Designing a minibinder against a ribonuclease P protein

The target is the protein component of ribonuclease P, the enzyme that trims the 5′ ends of precursor tRNAs, from a Planctomycetota bacterium.

Target sequence: MPRYPFRPDQRVRQPAEYEAVFARKHSAGDGVLLIFVDLRTTGPSRLGTSVGKRLGNSVIRHRWKRLLREAFRLAQHELPLALDIVVVPRATVIPTLTQISQSLRKLINKAHRKARAARPADPPPPAGGQTPPPP

Starting binder, 64 residues: MSEIELAKFMAMFLFGQAEDEKSKKKKKEMLSLAYELRKLIKKKASDKELMKQIEKVIDWFVKN

Computed backbone of the complex, before any changes:
Amino acid sequence: MPRYPFRPDQRVRQPAEYEAVFARKHSAGDGVLLIFVDLRTTGPSRLGTSVGKRLGNSVIRHRWKRLLREAFRLAQHELPLALDIVVVPRATVIPTLTQISQSLRKLINKAHRKARAARPADPPPPAGGQTPPPP
Amino acid sequence: MSEIELAKFMAMFLFGQAEDEKSKKKKKEMLSLAYELRKLIKKKASDKELMKQIEKVIDWFVKN
Repeated sequence: MPRYPFRPDQRVRQPAEYEAVFARKHSAGDGVLLIFVDLRTTGPSRLGTSVGKRLGNSVIRHRWKRLLREAFRLAQHELPLALDIVVVPRATVIPTLTQISQSLRKLINKAHRKARAARPADPPPPAGGQTPPPP
Repeated sequence: MSEIELAKFMAMFLFGQAEDEKSKKKKKEMLSLAYELRKLIKKKASDKELMKQIEKVIDWFVKN
């Protein structure tokens, strides 16, 4: 089974980075998650999360963070463009990994379509070899 | 990201969306939600008050 690491450079960290995502006005939501996205031209897709006291105690918040990171890690091979994604969970009961993954993939596609409608498609990559990351 | 940071960014998002909104009803809804977030942030409202307003805003985004 291929391994998809979640690396430190795949996190939205600084307040200014979060602010940039929210300034782009692209969102999508369902009964599980609300997400905000920004299209990037370079680098890997990145995940930021808003897992705070409204979701529960520290045990529940750690579980939410782990599930969101896992869902993102598993989905990243399906993401054709570099995205900054901020996830705001809304469920009052922690969903299964399957439910989170289904929601995340659906919402990323929806928000991506909205963002692309506002911007032209990225240019093709330059000529030259790219080595895919090892599985 | 903290709840206070989320509230600040959601208010920013709502104010920005309202500027471009054609529906008078939706514009008023977005501004009302954003002003309430800003009010709670400025008065350093309790976590409970802030979380309640954050949830209202999330519900609005999902519906709209």

The target's site combines a helix bearing Tyr18 and Phe22 with a sheet surface carrying Ser27, Leu34, Phe36 and Val88, bordered by basic Lys25, Lys53, Arg54 and Arg90. The binder meets it with its N-terminus and its first and third helices. All structures and binding outcomes here are computed, not measured. Each mutant is compared with the parent, the best design up to that point.

1. With E3S+E55Q+I58Y, predicted binding weakens sharply, and no reliable pose emerges. In the parent, binder Glu3 and Glu55 both form salt bridges with target Arg54, while binder Ile58 lies against target Leu34, Val88 and Arg90. Losing both acids could be costly, as could crowding in a tyrosine.

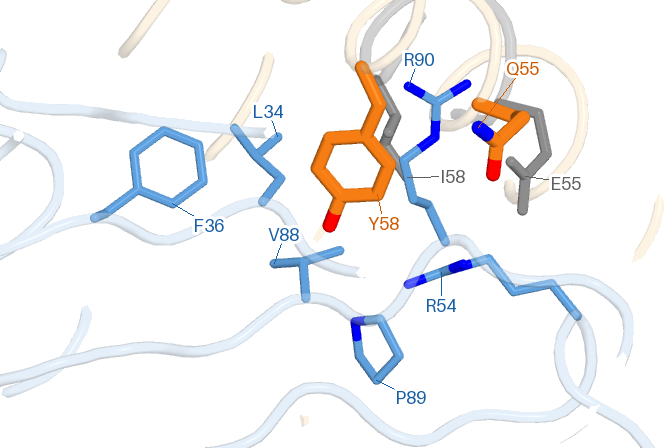
I58Y and E55Q overlaid on the parent's pose near target Leu34, Arg54, Val88 and Arg90, with old side chains gray, new ones orange and target residues blue. Throughout, dashed lines are the polar contacts of just the one model drawn; the text follows the consensus of the predictions, so the two can differ.

2. The E3D+F9N mutant is predicted to bind more strongly, and it becomes the parent. Binder Asp3 keeps the salt bridge to target Arg54 and adds hydrogen bonds to the backbone of Lys53 and Arg54, which the shorter acid seems well placed to reach. Binder Asn9 retains only the Phe22 contact from the phenylalanine's broad footprint on the target helix, so that ring appears dispensable.

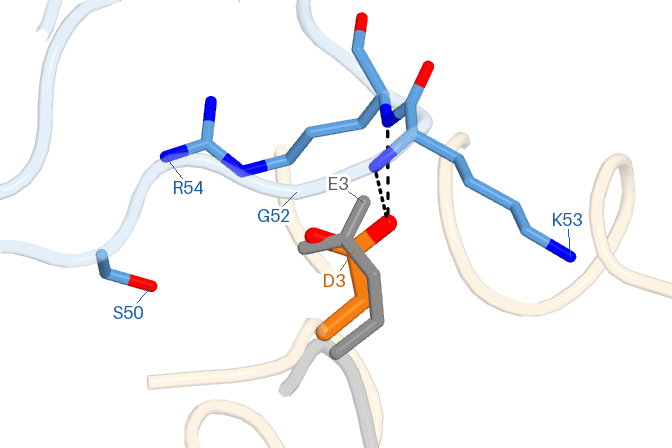
E3D beside target Gly52, Lys53 and Arg54.

3. The interface after D59E+F61A is plausibly as stable as before, and the parent stays. Binder Glu59 only grazes target Arg90, where aspartate made a salt bridge, and binder Ala61 keeps target Leu34 but loses Phe36. Neither lost interaction looks essential.

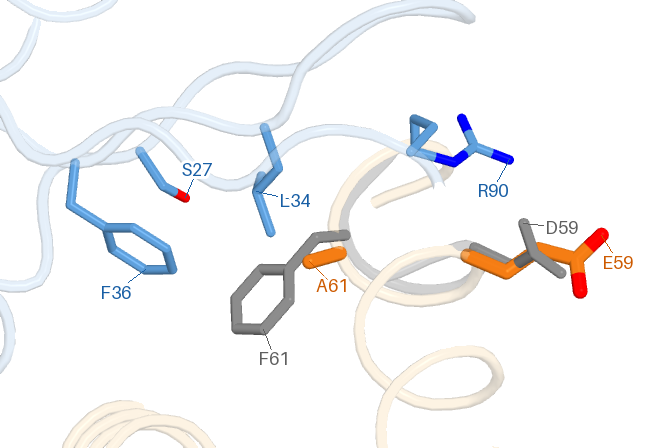
F61A and D59E with target Leu34, Phe36 and Arg90.

4. Following D20T+I54M+I58V, the binder is expected to hold the target far less tightly. Binder Thr20 gives up the salt bridge to target Lys25, and binder Met54 stays as marginal as isoleucine was. Binder Val58 reaches target Leu34 but no longer Val88 or Arg90, and binder Glu55 loses its bridge to Arg54. A smaller side chain at 58 may loosen the third helix.

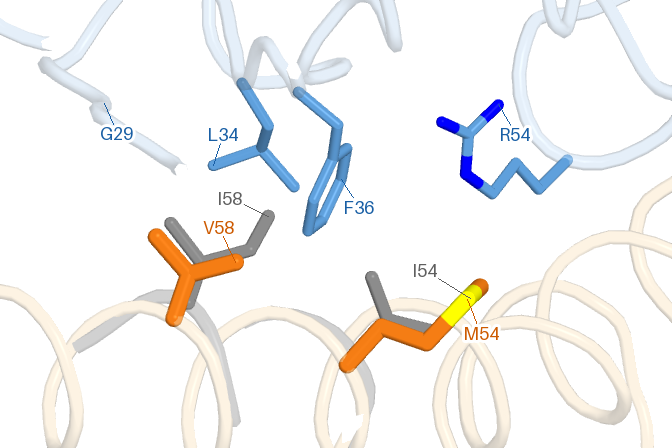
I58V and I54M near target Leu34, Phe36 and Arg54, with the parent overlaid on the mutant's pose.

5. With F13Y+Q17K+M51F, modelled binding improves, and all three changes carry forward. Binder Tyr13 preserves most of the phenylalanine's packing and adds hydrogen bonds to target Ser27 and the Lys25 backbone, suggesting that this polar edge suits a ring with a hydroxyl. Binder Lys17 rests on target Lys25, which glutamine only brushed, and binder Phe51 takes over methionine's contacts with Lys53 and Arg54. Binder Gly16 and Asp20 lose their polar links to Lys25.

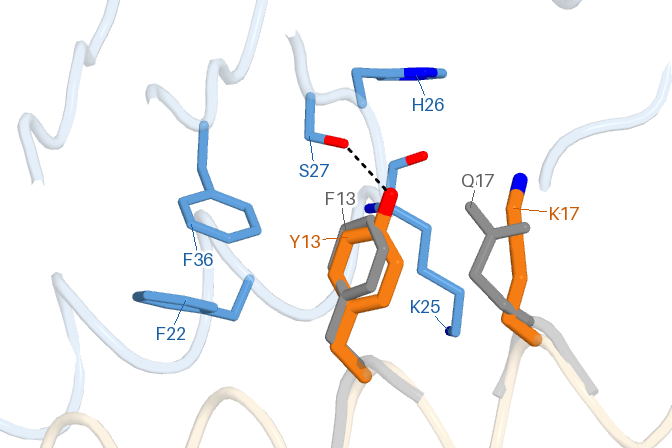
F13Y and Q17K beside target Phe22, Lys25, Ser27 and Phe36.

6. The D3N+N9R+D47E mutant is expected to bind much more weakly, and it has no dependable pose. Binder Asn3 lacks the charge that suited target Arg54 and the adjacent backbone amides, while binder Arg9 puts a long cation where asparagine touched target Phe22. Either seems a likelier cause than binder position 47, which hardly reached Lys53.

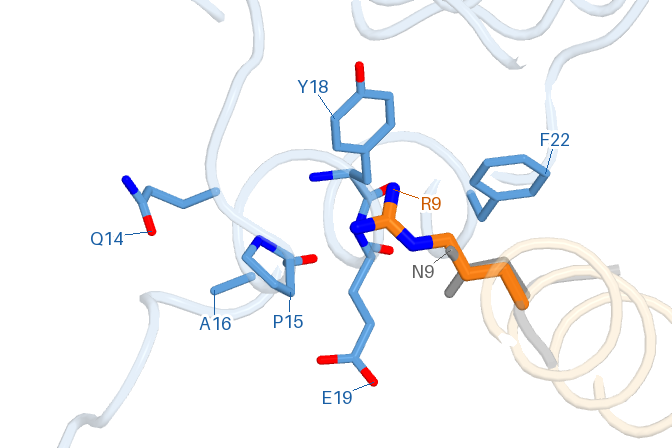
N9R overlaid on the parent's pose near target Tyr18, Glu19 and Phe22.

7. The interface after E5D+F61S is plausibly about as stable as the parent's, and neither change is kept. Binder Asp5 loses a faint contact with target Pro15. Binder Ser61, like alanine earlier, touches target Leu34 but not Phe36, again suggesting that no ring is needed here.

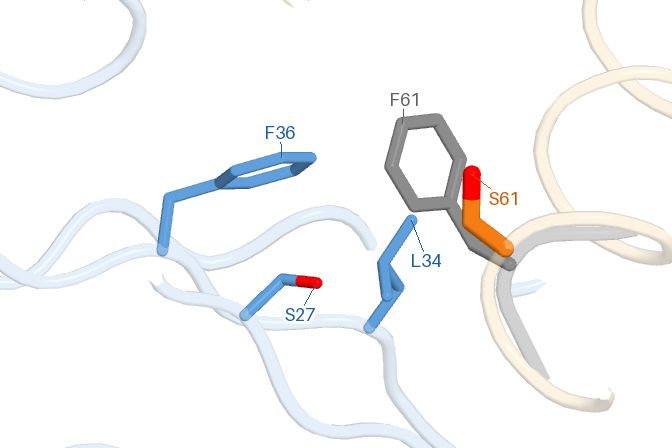
F61S facing target Ser27, Leu34 and Phe36.

8. Following M10G+Y13S+F61W, the binder is predicted to bind far less tightly. Binder Ser13 replaces tyrosine's packing and polar contacts with a hydrogen bond to the backbone of target Phe22. Binder Trp61 leaves target Leu34 and Phe36 and merely skims Lys25 and Ser27. Glycine at binder position 10 removes only light contacts but may destabilize the helix.

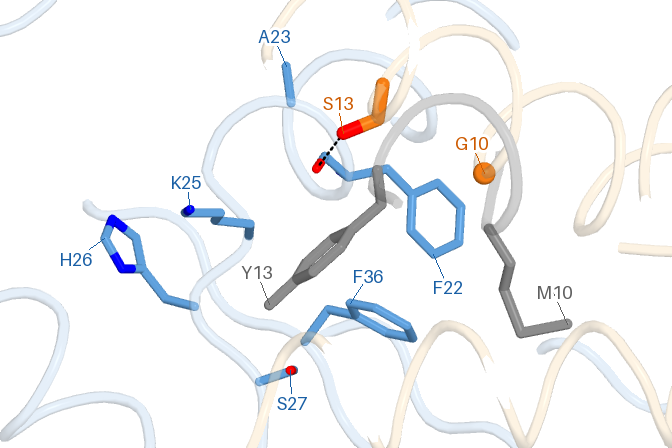
Y13S and M10G near target Phe22, Lys25, Ser27 and Phe36.

9. With M1L+Y13F, computed binding weakens. Binder Leu1 reproduces methionine's packing on target Tyr18, Phe22 and Ser50, along with its backbone hydrogen bonds. Binder Phe13 still packs well but cannot hydrogen-bond to target Ser27 or the Lys25 backbone, making the missing hydroxyl the likelier explanation.

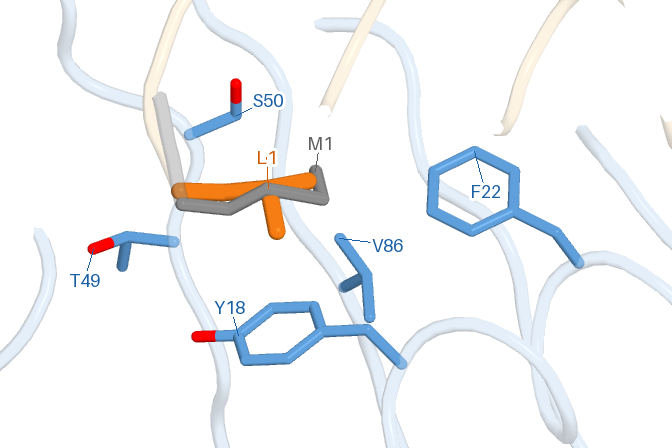
M1L against target Tyr18, Phe22, Thr49 and Ser50.

10. The D3N+K17E mutant shows much weaker predicted binding, with no convincing placement on the target. Binder Glu17 might be expected to suit target Lys25, against which lysine packed, yet the pair fares badly. This second setback with binder Asn3 points toward the lost acid, although neither mutant isolates it.

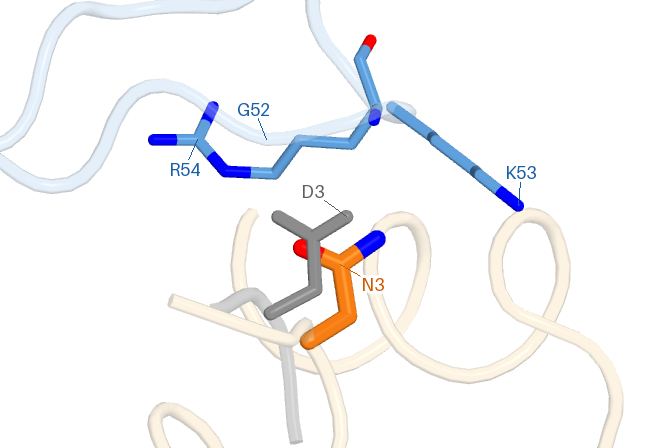
D3N overlaid on the parent's pose at target Gly52, Lys53 and Arg54.

11. The interface after L6M+E55L+V62I is plausibly far less stable, and the pose is uncertain. Binder Leu55 cannot replace glutamate's polar bonds to target Arg54 and the Ala91 backbone. The other changes reshape side chains already in contact, binder Leu6 with target Phe22, Ser50 and Val88, and binder Val62 with Gly29 and Asp30. Any of them could contribute.

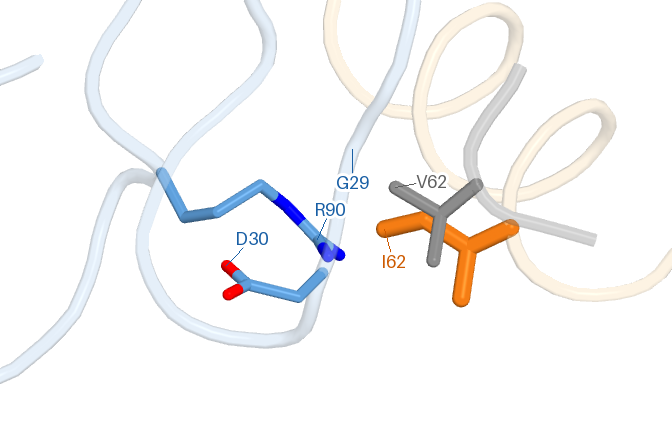
V62I overlaid on the parent's pose near target Gly29, Asp30 and Arg90.

12. Following D3Y+M10W+Y13L, the binder is expected to bind much less tightly, again without a trustworthy pose. It loses both the acid facing target Arg54 and the tyrosine bonded to target Ser27. Binder Trp10 may also be too bulky where methionine only grazed Phe22 and Phe36.

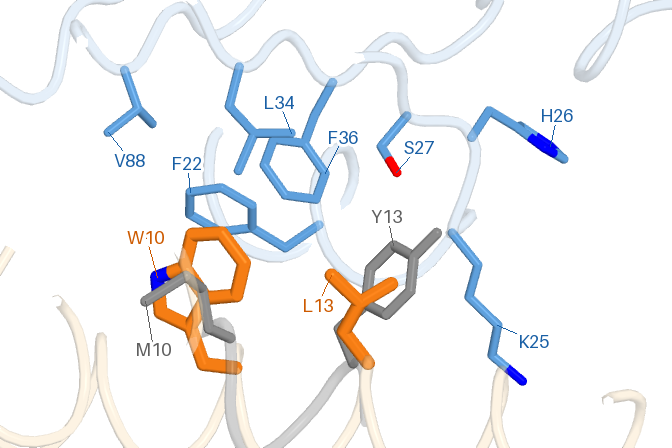
Y13L and M10W near target Phe22, Ser27 and Phe36.

13. With E5M+E55N+F61I, predicted binding improves, giving a new parent. Binder Met5 packs on target Pro15 and Tyr18, a nonpolar patch that glutamate scarcely used. Binder Asn55 trades the salt bridge with target Arg54 for a hydrogen bond and loses Ala91. Binder Ile61 keeps Leu34, and binder Val62 gains Leu34 and Arg90. The added packing may outweigh the losses, which include binder Asp3's salt bridge, though its bonds to the target backbone persist.

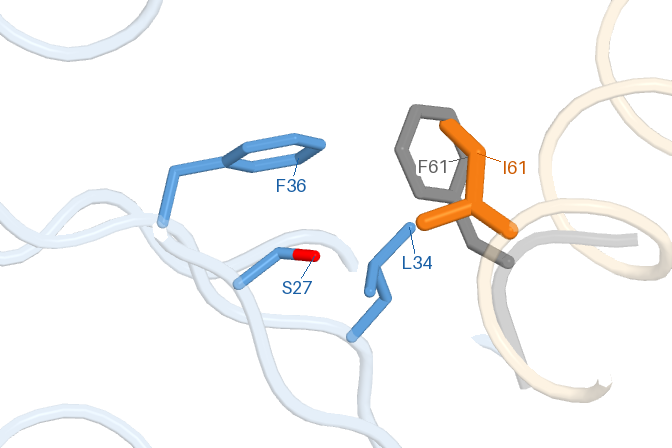
F61I beside target Ser27, Leu34 and Phe36.

14. The L6Y+I54E+I58V mutant is predicted to bind more weakly. Binder Tyr6 exchanges target Phe22 for Arg54, while binder Glu54 barely reaches that arginine despite its complementary charge. Binder Val58 again loses target Val88, and binder Asp3 and Asn55 lose hydrogen bonds to Arg54. The original aliphatic residues seem to fit better.

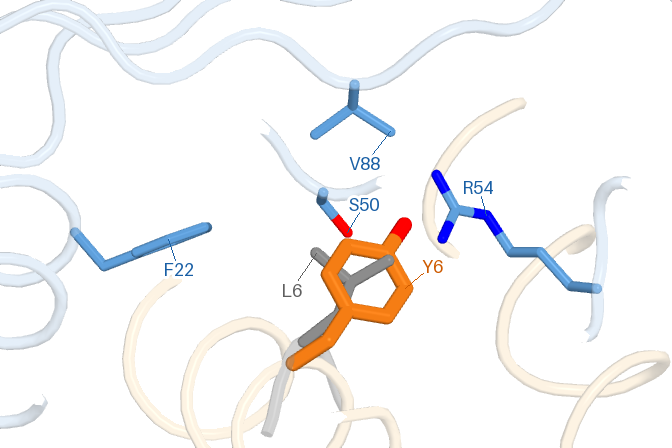
L6Y among target Phe22, Ser50, Arg54 and Val88.

15. The interface after D3L+M12N+I61M is plausibly less stable. Binder Leu3 cannot accept hydrogen bonds from the target backbone and only brushes Lys53. Binder Asn12 gives up methionine's packing on target Glu19, Phe22 and Ala23. Binder Met61 regains Phe36, apparently too little to compensate.

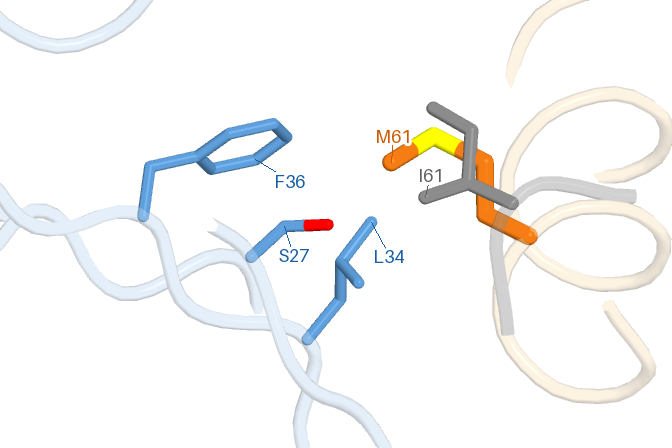
I61M near target Ser27, Leu34 and Phe36.

16. Following N9R+D47G+D59Q, the binder is predicted to bind far less tightly, and no clear pose is found. Binder Gln59 removes the charge paired with target Arg90, though losing that bridge was tolerated earlier, and binder Gly47 may weaken its helix. Binder Arg9, replacing asparagine against target Glu19 and Phe22, accompanies a large decline for the second time and is a reasonable suspect.

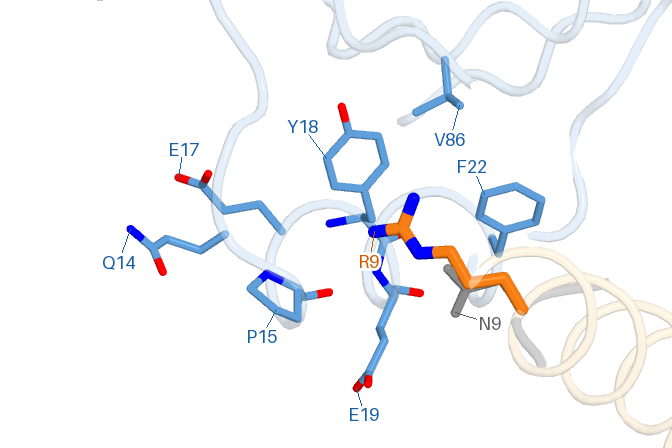
N9R overlaid on the parent's pose near target Pro15, Tyr18, Glu19 and Phe22.

The best design is mutant 13, which carries E3D+E5M+F9N+F13Y+Q17K+M51F+E55N+F61I. It has a confidently modelled interface and is predicted to bind far better than the starting design.

Final sequence: MSDIMLAKNMAMYLFGKAEDEKSKKKKKEMLSLAYELRKLIKKKASDKELFKQINKVIDWIVKN

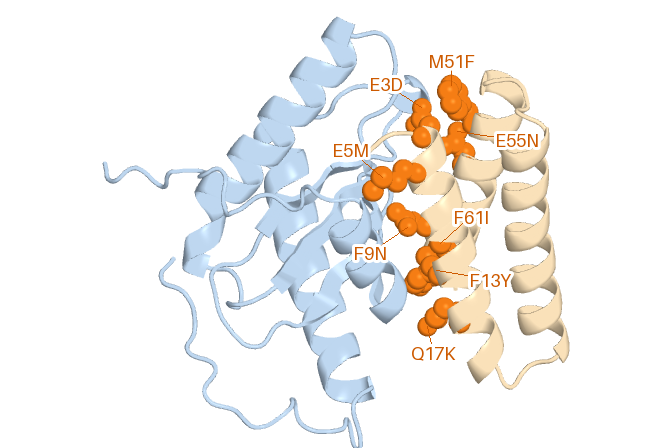
The final complex, with the target pale blue, the binder pale orange and side chains that differ from the start as orange spheres.

Because the changes came in groups, individual preferences remain inferences. The predictions favor aspartate at binder position 3, bonded to the backbone of target Lys53 and Arg54, and tyrosine at 13, packed on target Phe36 and bonded to Ser27. They favor nonpolar cover for the target helix around Tyr18 and Phe22, supplied by binder Met1, Met5, Leu6 and Met12, and isoleucine at 58, spanning target Leu34 and Val88. Target Arg54 is well served by binder Phe51 and a hydrogen-bonding Asn55, while binder position 61 accepts small or branched side chains.

The predictions argue against an uncharged residue at binder position 3, arginine at 9, losing the ring or hydroxyl at 13, and either valine or tyrosine at 58. Despite the target's basic rim, they favor well-placed hydrogen bonds and close packing over simply adding acids.